# Fitting a minibinder to maltose O-acetyltransferase

A protein surface of strands and loops poses a mixed chemical problem: exposed backbone groups need hydrogen-bond partners, while nonpolar side chains need shelter from water. This site on maltose O-acetyltransferase, from Enterobacterales, presents both to a 73-residue minibinder. All structures and effects on binding here are computed and have not been tested experimentally.

Target sequence: MYINAGCVFLDHAQISIGNDTLIGPNVTLTTASHEVSPALRGSGVTQAPISIGHNVWLGAGVVVLPGVKIGNNSVIAANSVVRSDVPENALYAGTPAVFKRDI

Starting binder: DDYNILTIRVSPGYLELKFAKNTVILKADKKGVFVRLNGKDAKPFTEKHHKEVVSLFKDFPGIVELIEKFYKQ

Predicted structure:
């Protein structure tokens, strides 16, 4: 397991990172968000845990949003934004990150 | 050792890290920064304790940076 410099971890909900996982520099793992609706923006913070499996590779500058689960052995290409669960053994990329191929 | 999961919980003035059977809790308030190691009583986060905690996470620069934030603030 290796976690590069410049990463951001936010906040209140749990972040878990499995063994052998490689986290690139400047990765953001955020468990907290505000409501999209302007009427509800000040009413609180939504929170959901992040789970990153074993032997995952997060490329440099990846952003993982609240509640996302990333399956074992998967790869997220640099500068991608992950807003939904990633199955095991998959390559995901983009903003938002989408399935590219099995690996 | 194959399932050494790193667990992180962070909020303003609070950091909890679990890895390799160690639990480290850092709390900051008006009186200073305090550390709790493995369920033991909280102690002032002195330079000696800082070195001990950093050594547990030395292979994770991104985590060491998070700990340094508490030591220097």
């Amino acid at each position: 397991m290796y976690i590069n410099a410049g990463c951001v971890f936010l906040d209140h909900a749990q972040i878990s990172i499995g063994n052998d996982t490689l986290i690139g520099p400047n990765v953001t793992l955020t468990t907290a968000s505000h409501e999209v609706s302007p009427a509800l923006r000040g009413s609180g913070v939504t929170q959901a845990p992040i789970s990153i499996g074993h032997n995952v590779w997060l490329g440099a500058g990846v952003v993982v949003l609240p509640g996302v689960k990333i399956g074992n052995n998967s790869v997220i290409a640099a500068n991608s934004v992950v807003r939904s669960d990633v199955p095991e053994n998959a390559l995901y990329a983009g903003t938002p990150a989408v399935f590219k191929r099995d690996i | 050792d194959d399932y050494n999961i790193l667990t992180i919980r962070v909020s303003p003035g609070y950091l909890e890290l679990k890895f390799a059977k160690n639990t480290v809790i850092l709390k900051a308030d008006k009186k200073g920064v305090f550390v709790r190691l493995n369920g033991k009583d909280a102690k002032p986060f002195t330079e000696k304790h800082h070195k001990e905690v950093v050594s547990l996470f030395k292979d994770f620069p991104g985590i060491v940076e998070l700990i340094e934030k508490f030591y220097k603030q």

At the start, the binder's first strand pairs with target H12, I15 and I17, while its second helix and the preceding loop cover the target's N-terminal stretch. Each variant is built from and compared with the reference, the best design so far. Swaps always name binder residues.

## D1Y/I8L/F60W/E65M

D1Y/I8L/F60W/E65M is expected to weaken the complex, so the reference stays. Binder M65 still touches target A5 but loses glutamate's hydrogen bond to the target G6 backbone. Binder W60 adds a bond to the target M1 backbone, L8 keeps isoleucine's contacts, and position 1 remains unengaged. Binder V10 and F19 also let go of target D11 and M1, respectively. No single swap can be blamed.

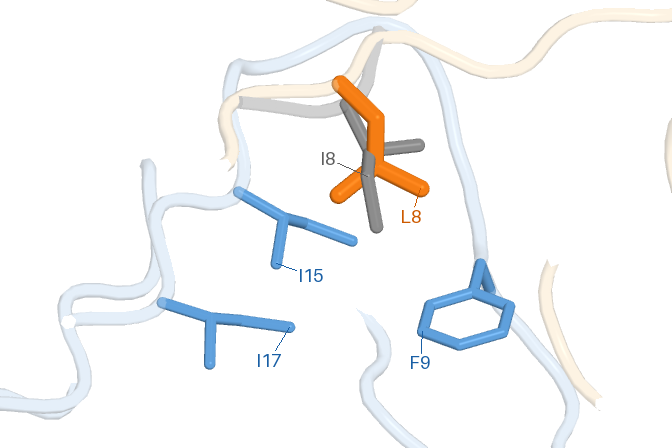
I8L beside target F9, I15 and I17, with the old side chain gray, the new orange and target residues blue. Only one of the repeated predictions is pictured each time, with dashes for its possible hydrogen bonds; the text goes by what most predictions agree on, which may be fewer bonds.

## D1Y/S11A/F19Y/E65P

For D1Y/S11A/F19Y/E65P, the model expects binding to fall, and the variant is dropped. Binder A11 and Y19 retain contact with target H12 and M1, respectively, and Y1 makes no lasting contact. Proline at helix position 65 gives up target A5 and G6, while binder V10 loses target F9 and D11. Proline lacks a backbone NH and may disturb the helix, but its effect is not isolated.

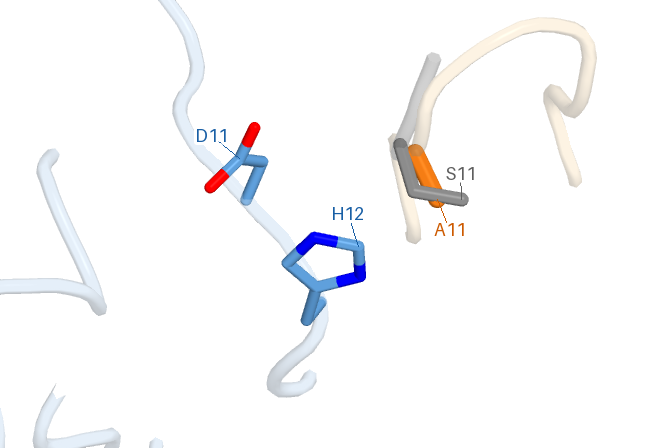
S11A beside target D11 and H12.

## I8L/R9N/V10P/D59G

With I8L/R9N/V10P/D59G, predicted binding appears unaffected, and the reference stands. Along the first strand, binder N9 hydrogen-bonds to target Q14 instead of the H12 backbone, and P10 trades target F9 for L10. Binder P12 gains target H12, while loop position 59 still only grazes the target. Binder L8 and P10 preserve the backbone pairing, which may explain the tolerance.

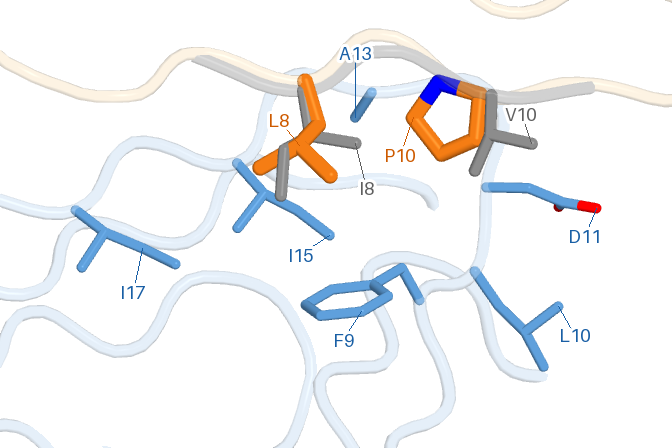
I8L and V10P among target F9, L10, D11, A13, I15 and I17.

## D2Q

D2Q, compared with the reference, is predicted to preserve affinity and is not kept. It removes a negative charge from the binder's opening loop, where neither side chain steadily touches the target.

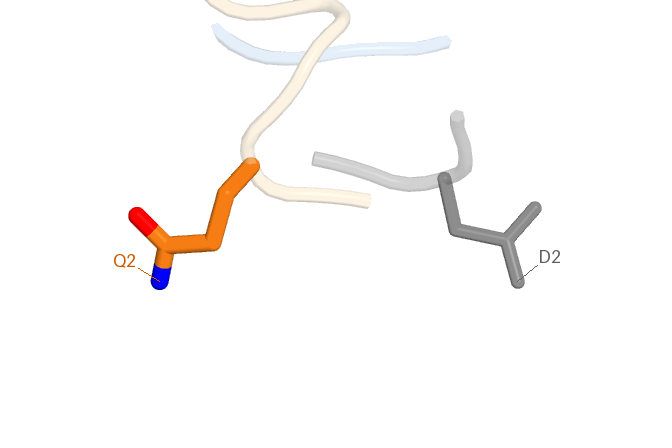
D2Q, with the old binder overlaid on the new pose and no target residue near enough to draw.

## F19W

F19W moves predicted binding up and becomes the reference. On the binder's second strand, tryptophan rests against target M1 as phenylalanine did, and binder I5 newly meets target S16. The larger ring may cover methionine's flexible, nonpolar side chain better or help seat the neighboring strand.

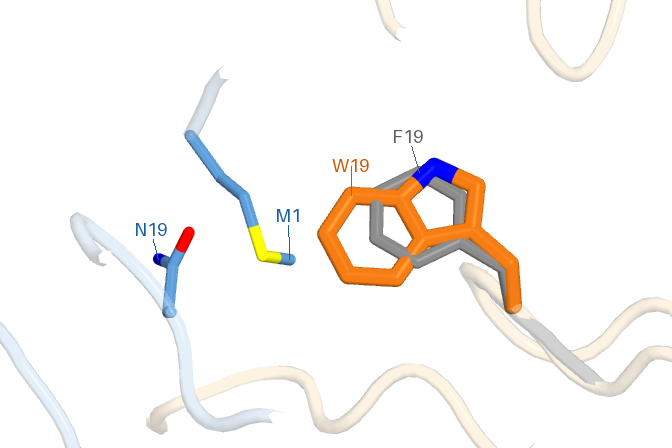
F19W with target M1 and N19.

## L6M/T7V/P61I/E65Q

As for L6M/T7V/P61I/E65Q, the binder ends up binding worse in the model, so none is kept. Binder M6 retains its backbone bond to target I17, but its packing shifts from that residue to target M1 and I3. Binder I61 trades target Y2 for I3 and N4, while V7 and Q65 preserve their predecessors' contacts. Binder I8 stops nestling against target I15, and V10 loses target F9 and D11. Looser strand packing is a plausible cause, though no swap is isolated.

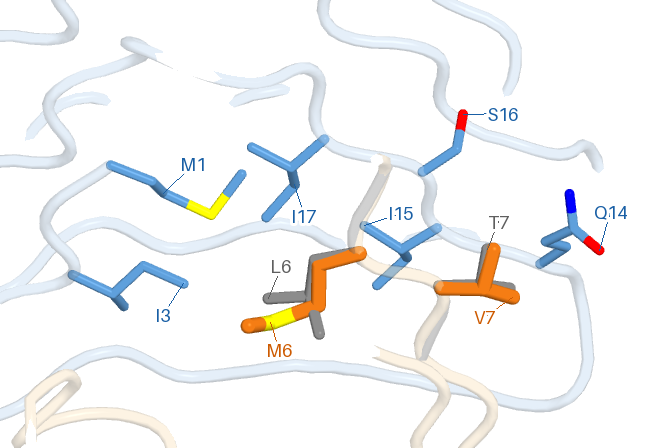
L6M and T7V near target M1, I3 and Q14 through I17.

## Y3P/V10N/D41P/F70M

Y3P/V10N/D41P/F70M is expected to strengthen the complex greatly, and the whole set is carried forward. On the first strand, binder N10 exchanges valine's packing against target F9 and D11 for a hydrogen bond to the F9 backbone, keeping the pairing with target H12. Binder P3 gives up tyrosine's contact with target H54, and positions 41 and 70 remain unengaged. The new bond could help, as could loops stiffened by proline, but the credit cannot be divided.

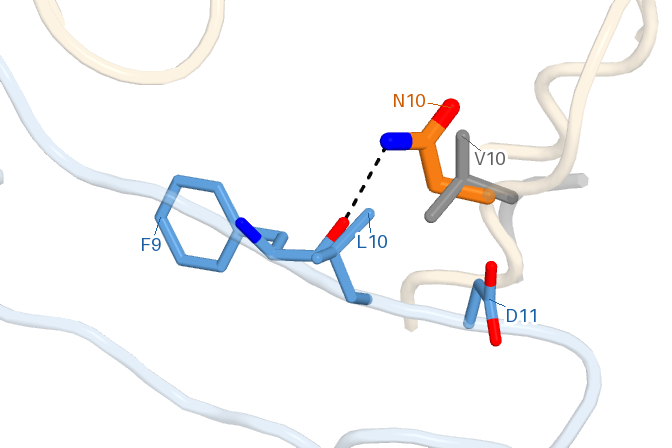
V10N beside target F9, L10 and D11.

## I63A

For I63A, the model expects binding to fall sharply, so isoleucine stays. From the second helix, it lies against target I3 and F9, and alanine reaches neither. Binder I8 and P61 also lose packing with target I15 and A5, respectively, although L6 gains target M1. The likely cost is a gap in a hydrophobic cluster.

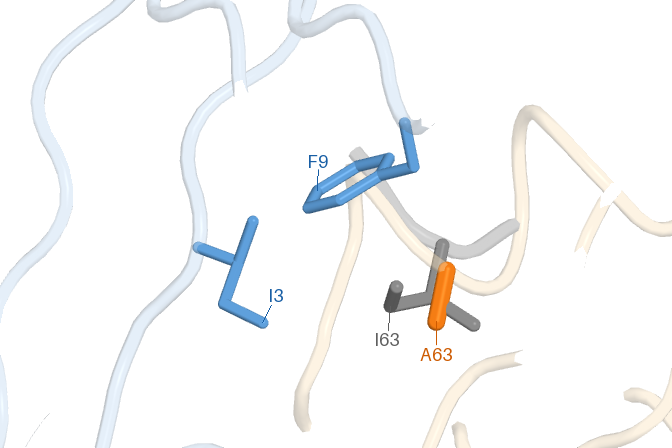
I63A facing target I3 and F9.

## L26I

With L26I, predicted binding appears unchanged, and leucine is retained. This conservative swap lies on the binder's third strand, where neither isomer makes lasting contact with the target.

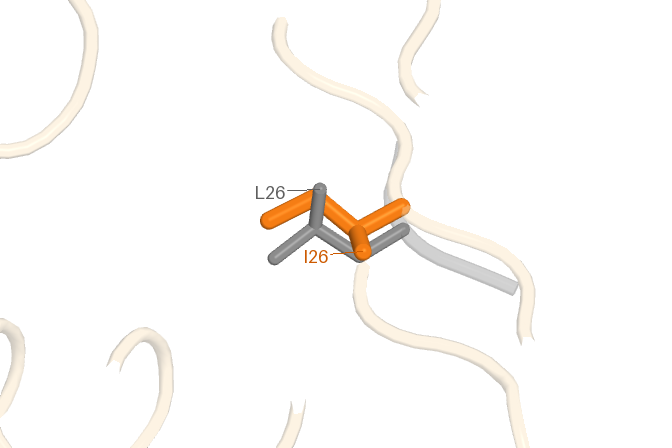
L26I, with no target residue close enough to show.

## R9Y

R9Y is predicted to preserve the reference's affinity and is not adopted. Arginine on the first strand hydrogen-bonds to the target H12 backbone and leans on target Q14. Tyrosine instead lies against target H12 and A13, suggesting that other packing can stand in for arginine's contacts.

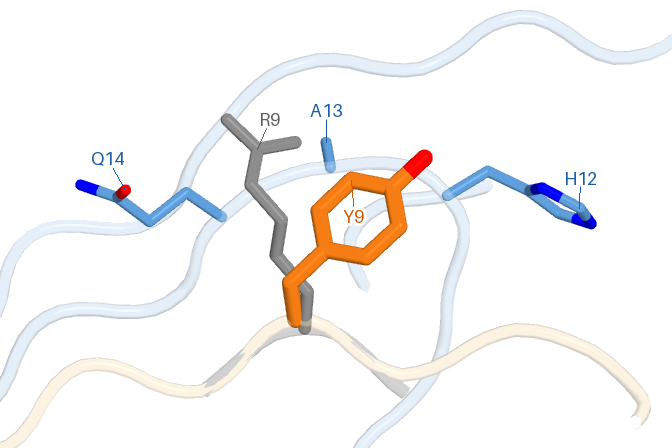
R9Y near target H12, A13 and Q14.

## G62V

G62V sends predicted binding down, so glycine remains. Near the start of the second helix, glycine makes backbone hydrogen bonds with target I3 and N4. Valine loses these while touching target I3, A5 and F9, and contacts shift elsewhere, including lost packing between binder I8 and target I15. Its branched side chain probably holds the backbones apart, a cost that extra nonpolar contact does not repay.

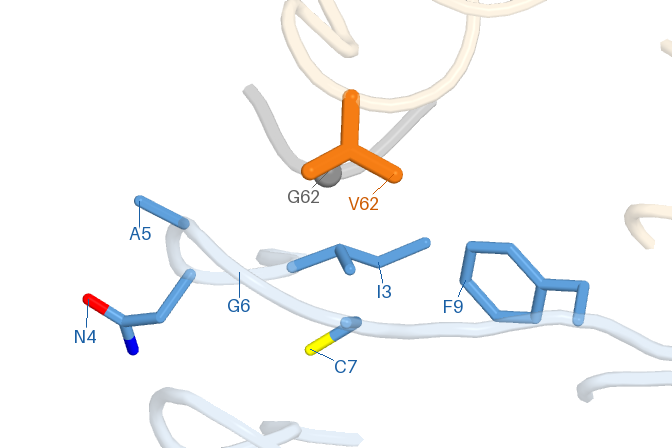
G62V beside target I3 through C7 and F9.

## N10K

As for N10K, the modeled binder holds on about as well as before, and asparagine stays. Lysine keeps the hydrogen bonds to the target F9 and H12 backbones, adding packing with F9 and a salt bridge to target D11. Binder S11 loses target H12. Charged groups pay to shed water, which may be why the salt bridge brings no net gain.

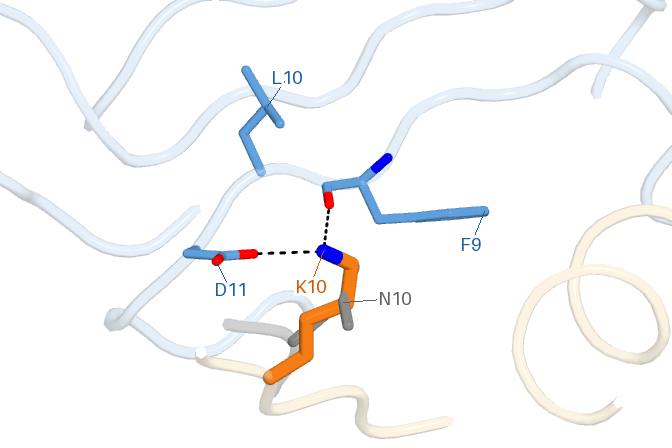
N10K with target F9, L10 and D11.

## R9A

R9A is expected to weaken the complex and is set aside. Alanine loses arginine's bond to the target H12 backbone and its contact with target Q14, merely brushing target H12 and A13. Since tyrosine is tolerated without that bond, lost packing is the likelier explanation.

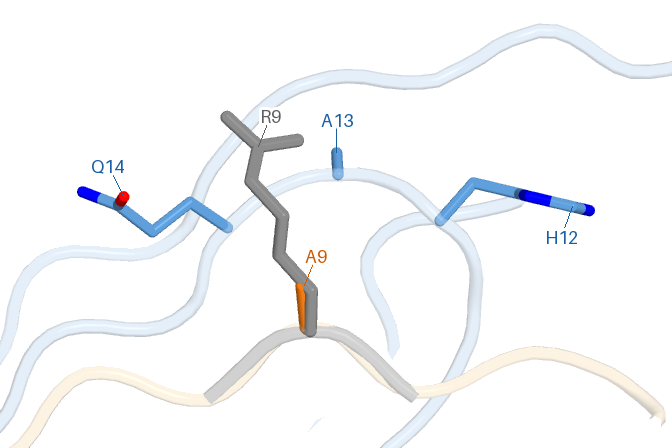
R9A near target H12, A13 and Q14.

## F60M

For F60M, the model expects binding to rise, making this the new reference. In the loop before the second helix, methionine touches target M1 and I3, as phenylalanine does in the previous reference. The gains lie nearby: binder D59 meets target Y2 and forms a backbone bond with target I3, while binder L6 reaches target M1. A slimmer, flexible side chain may let the loop settle closer.

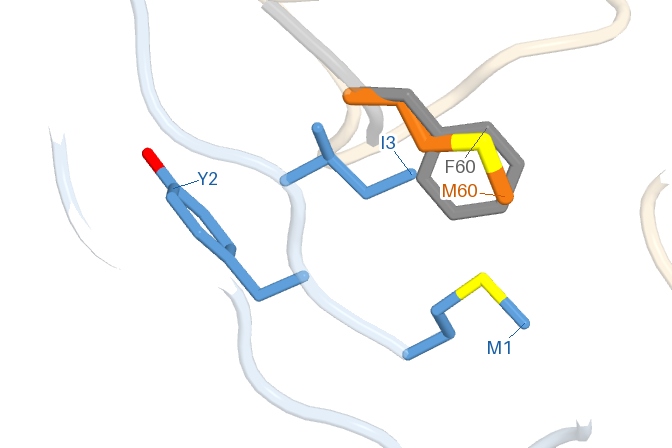
F60M beside target M1, Y2 and I3.

## E65D

With E65D, predicted binding appears unaffected, and glutamate stays. The shorter aspartate loses contact with target A5 but still hydrogen-bonds from the helix to the target G6 backbone. The A5 contact therefore seems dispensable here.

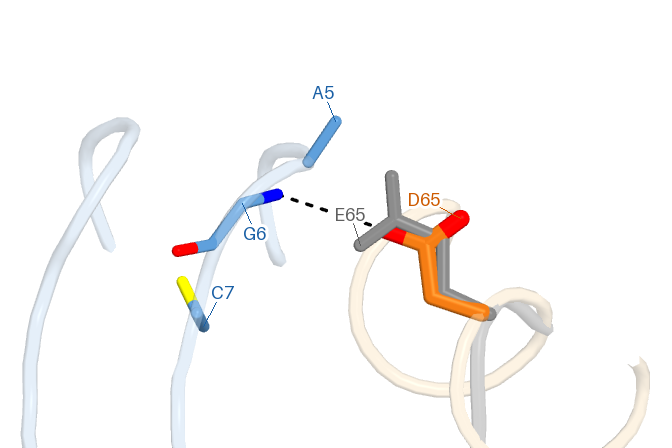
E65D near target A5, G6 and C7.

## N4P

N4P, compared with the reference, is predicted to reduce affinity and is dropped. In the opening loop, binder N4 bonds to target N19 through both backbone and side chain. Proline keeps the backbone bond but offers only packing in place of the amide's bond, while binder P3 gains target H54. Losing the polar partner probably matters, though consecutive prolines may also constrain the loop.

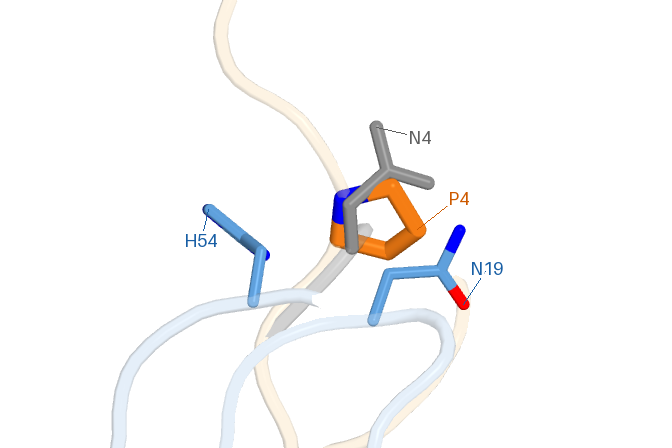
N4P with target N19 and H54.

## R9I

R9I leaves predicted binding flat, so arginine remains. Isoleucine cannot make the side-chain bond to the target H12 backbone, yet it still rests against target Q14. Together with tyrosine and alanine, it suggests that this strand position needs enough bulk to reach the target, with charge optional.

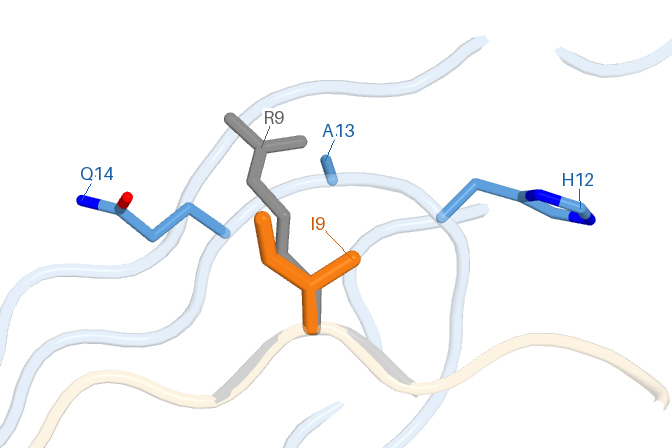
R9I near target H12, A13 and Q14.

## I5V

As for I5V, the binder is predicted to bind about as well as before, and the reference stands. Both branched side chains touch target S16 from the first strand, so isoleucine's extra carbon seems to add little.

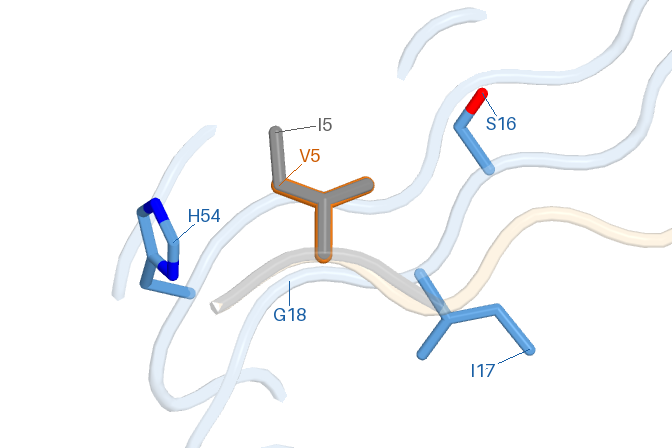
I5V near target S16, I17, G18 and H54.

## The final design

The best design carries Y3P/V10N/F19W/D41P/F60M/F70M. It is predicted to bind far better than the start, with a confidently modeled interface.

Final binder: DDPNILTIRNSPGYLELKWAKNTVILKADKKGVFVRLNGKPAKPFTEKHHKEVVSLFKDMPGIVELIEKMYKQ

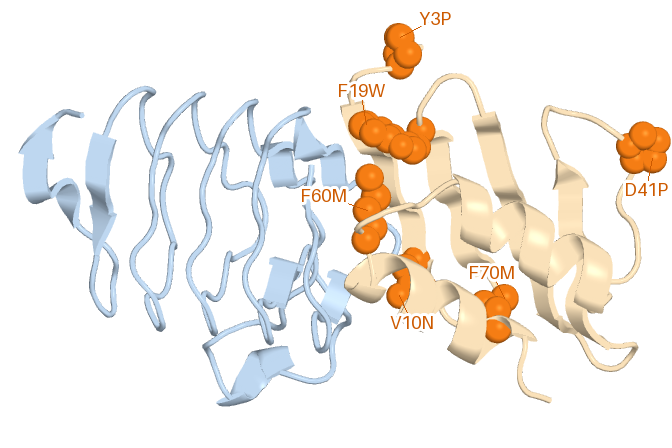
The final complex, with the target pale blue, the binder pale orange and side chains changed from the start as orange spheres.

## What this target wants

The predictions favor a binder that pairs backbones and covers the adjoining hydrophobic patch. Binder positions 6, 8 and 10 pair with target I17, I15 and H12, while D59 and G62 bond to the backbone around target I3 and N4. Binder I63 supplies nonpolar bulk against target I3 and F9, with I8 and L66 also covering F9. Around target M1, tryptophan at binder position 19 and methionine at 60 are each favored over phenylalanine.

At the edges, the predictions favor asparagine at binder position 4 for target N19, and accept asparagine or lysine at 10 for the target F9 backbone. Either acidic residue at binder position 65 reaches the target G6 backbone, and arginine, tyrosine or isoleucine serves at 9. They argue against proline at binder position 4, alanine at 9 or 63, and replacing the close-fitting glycine at 62 with a bulky residue such as valine.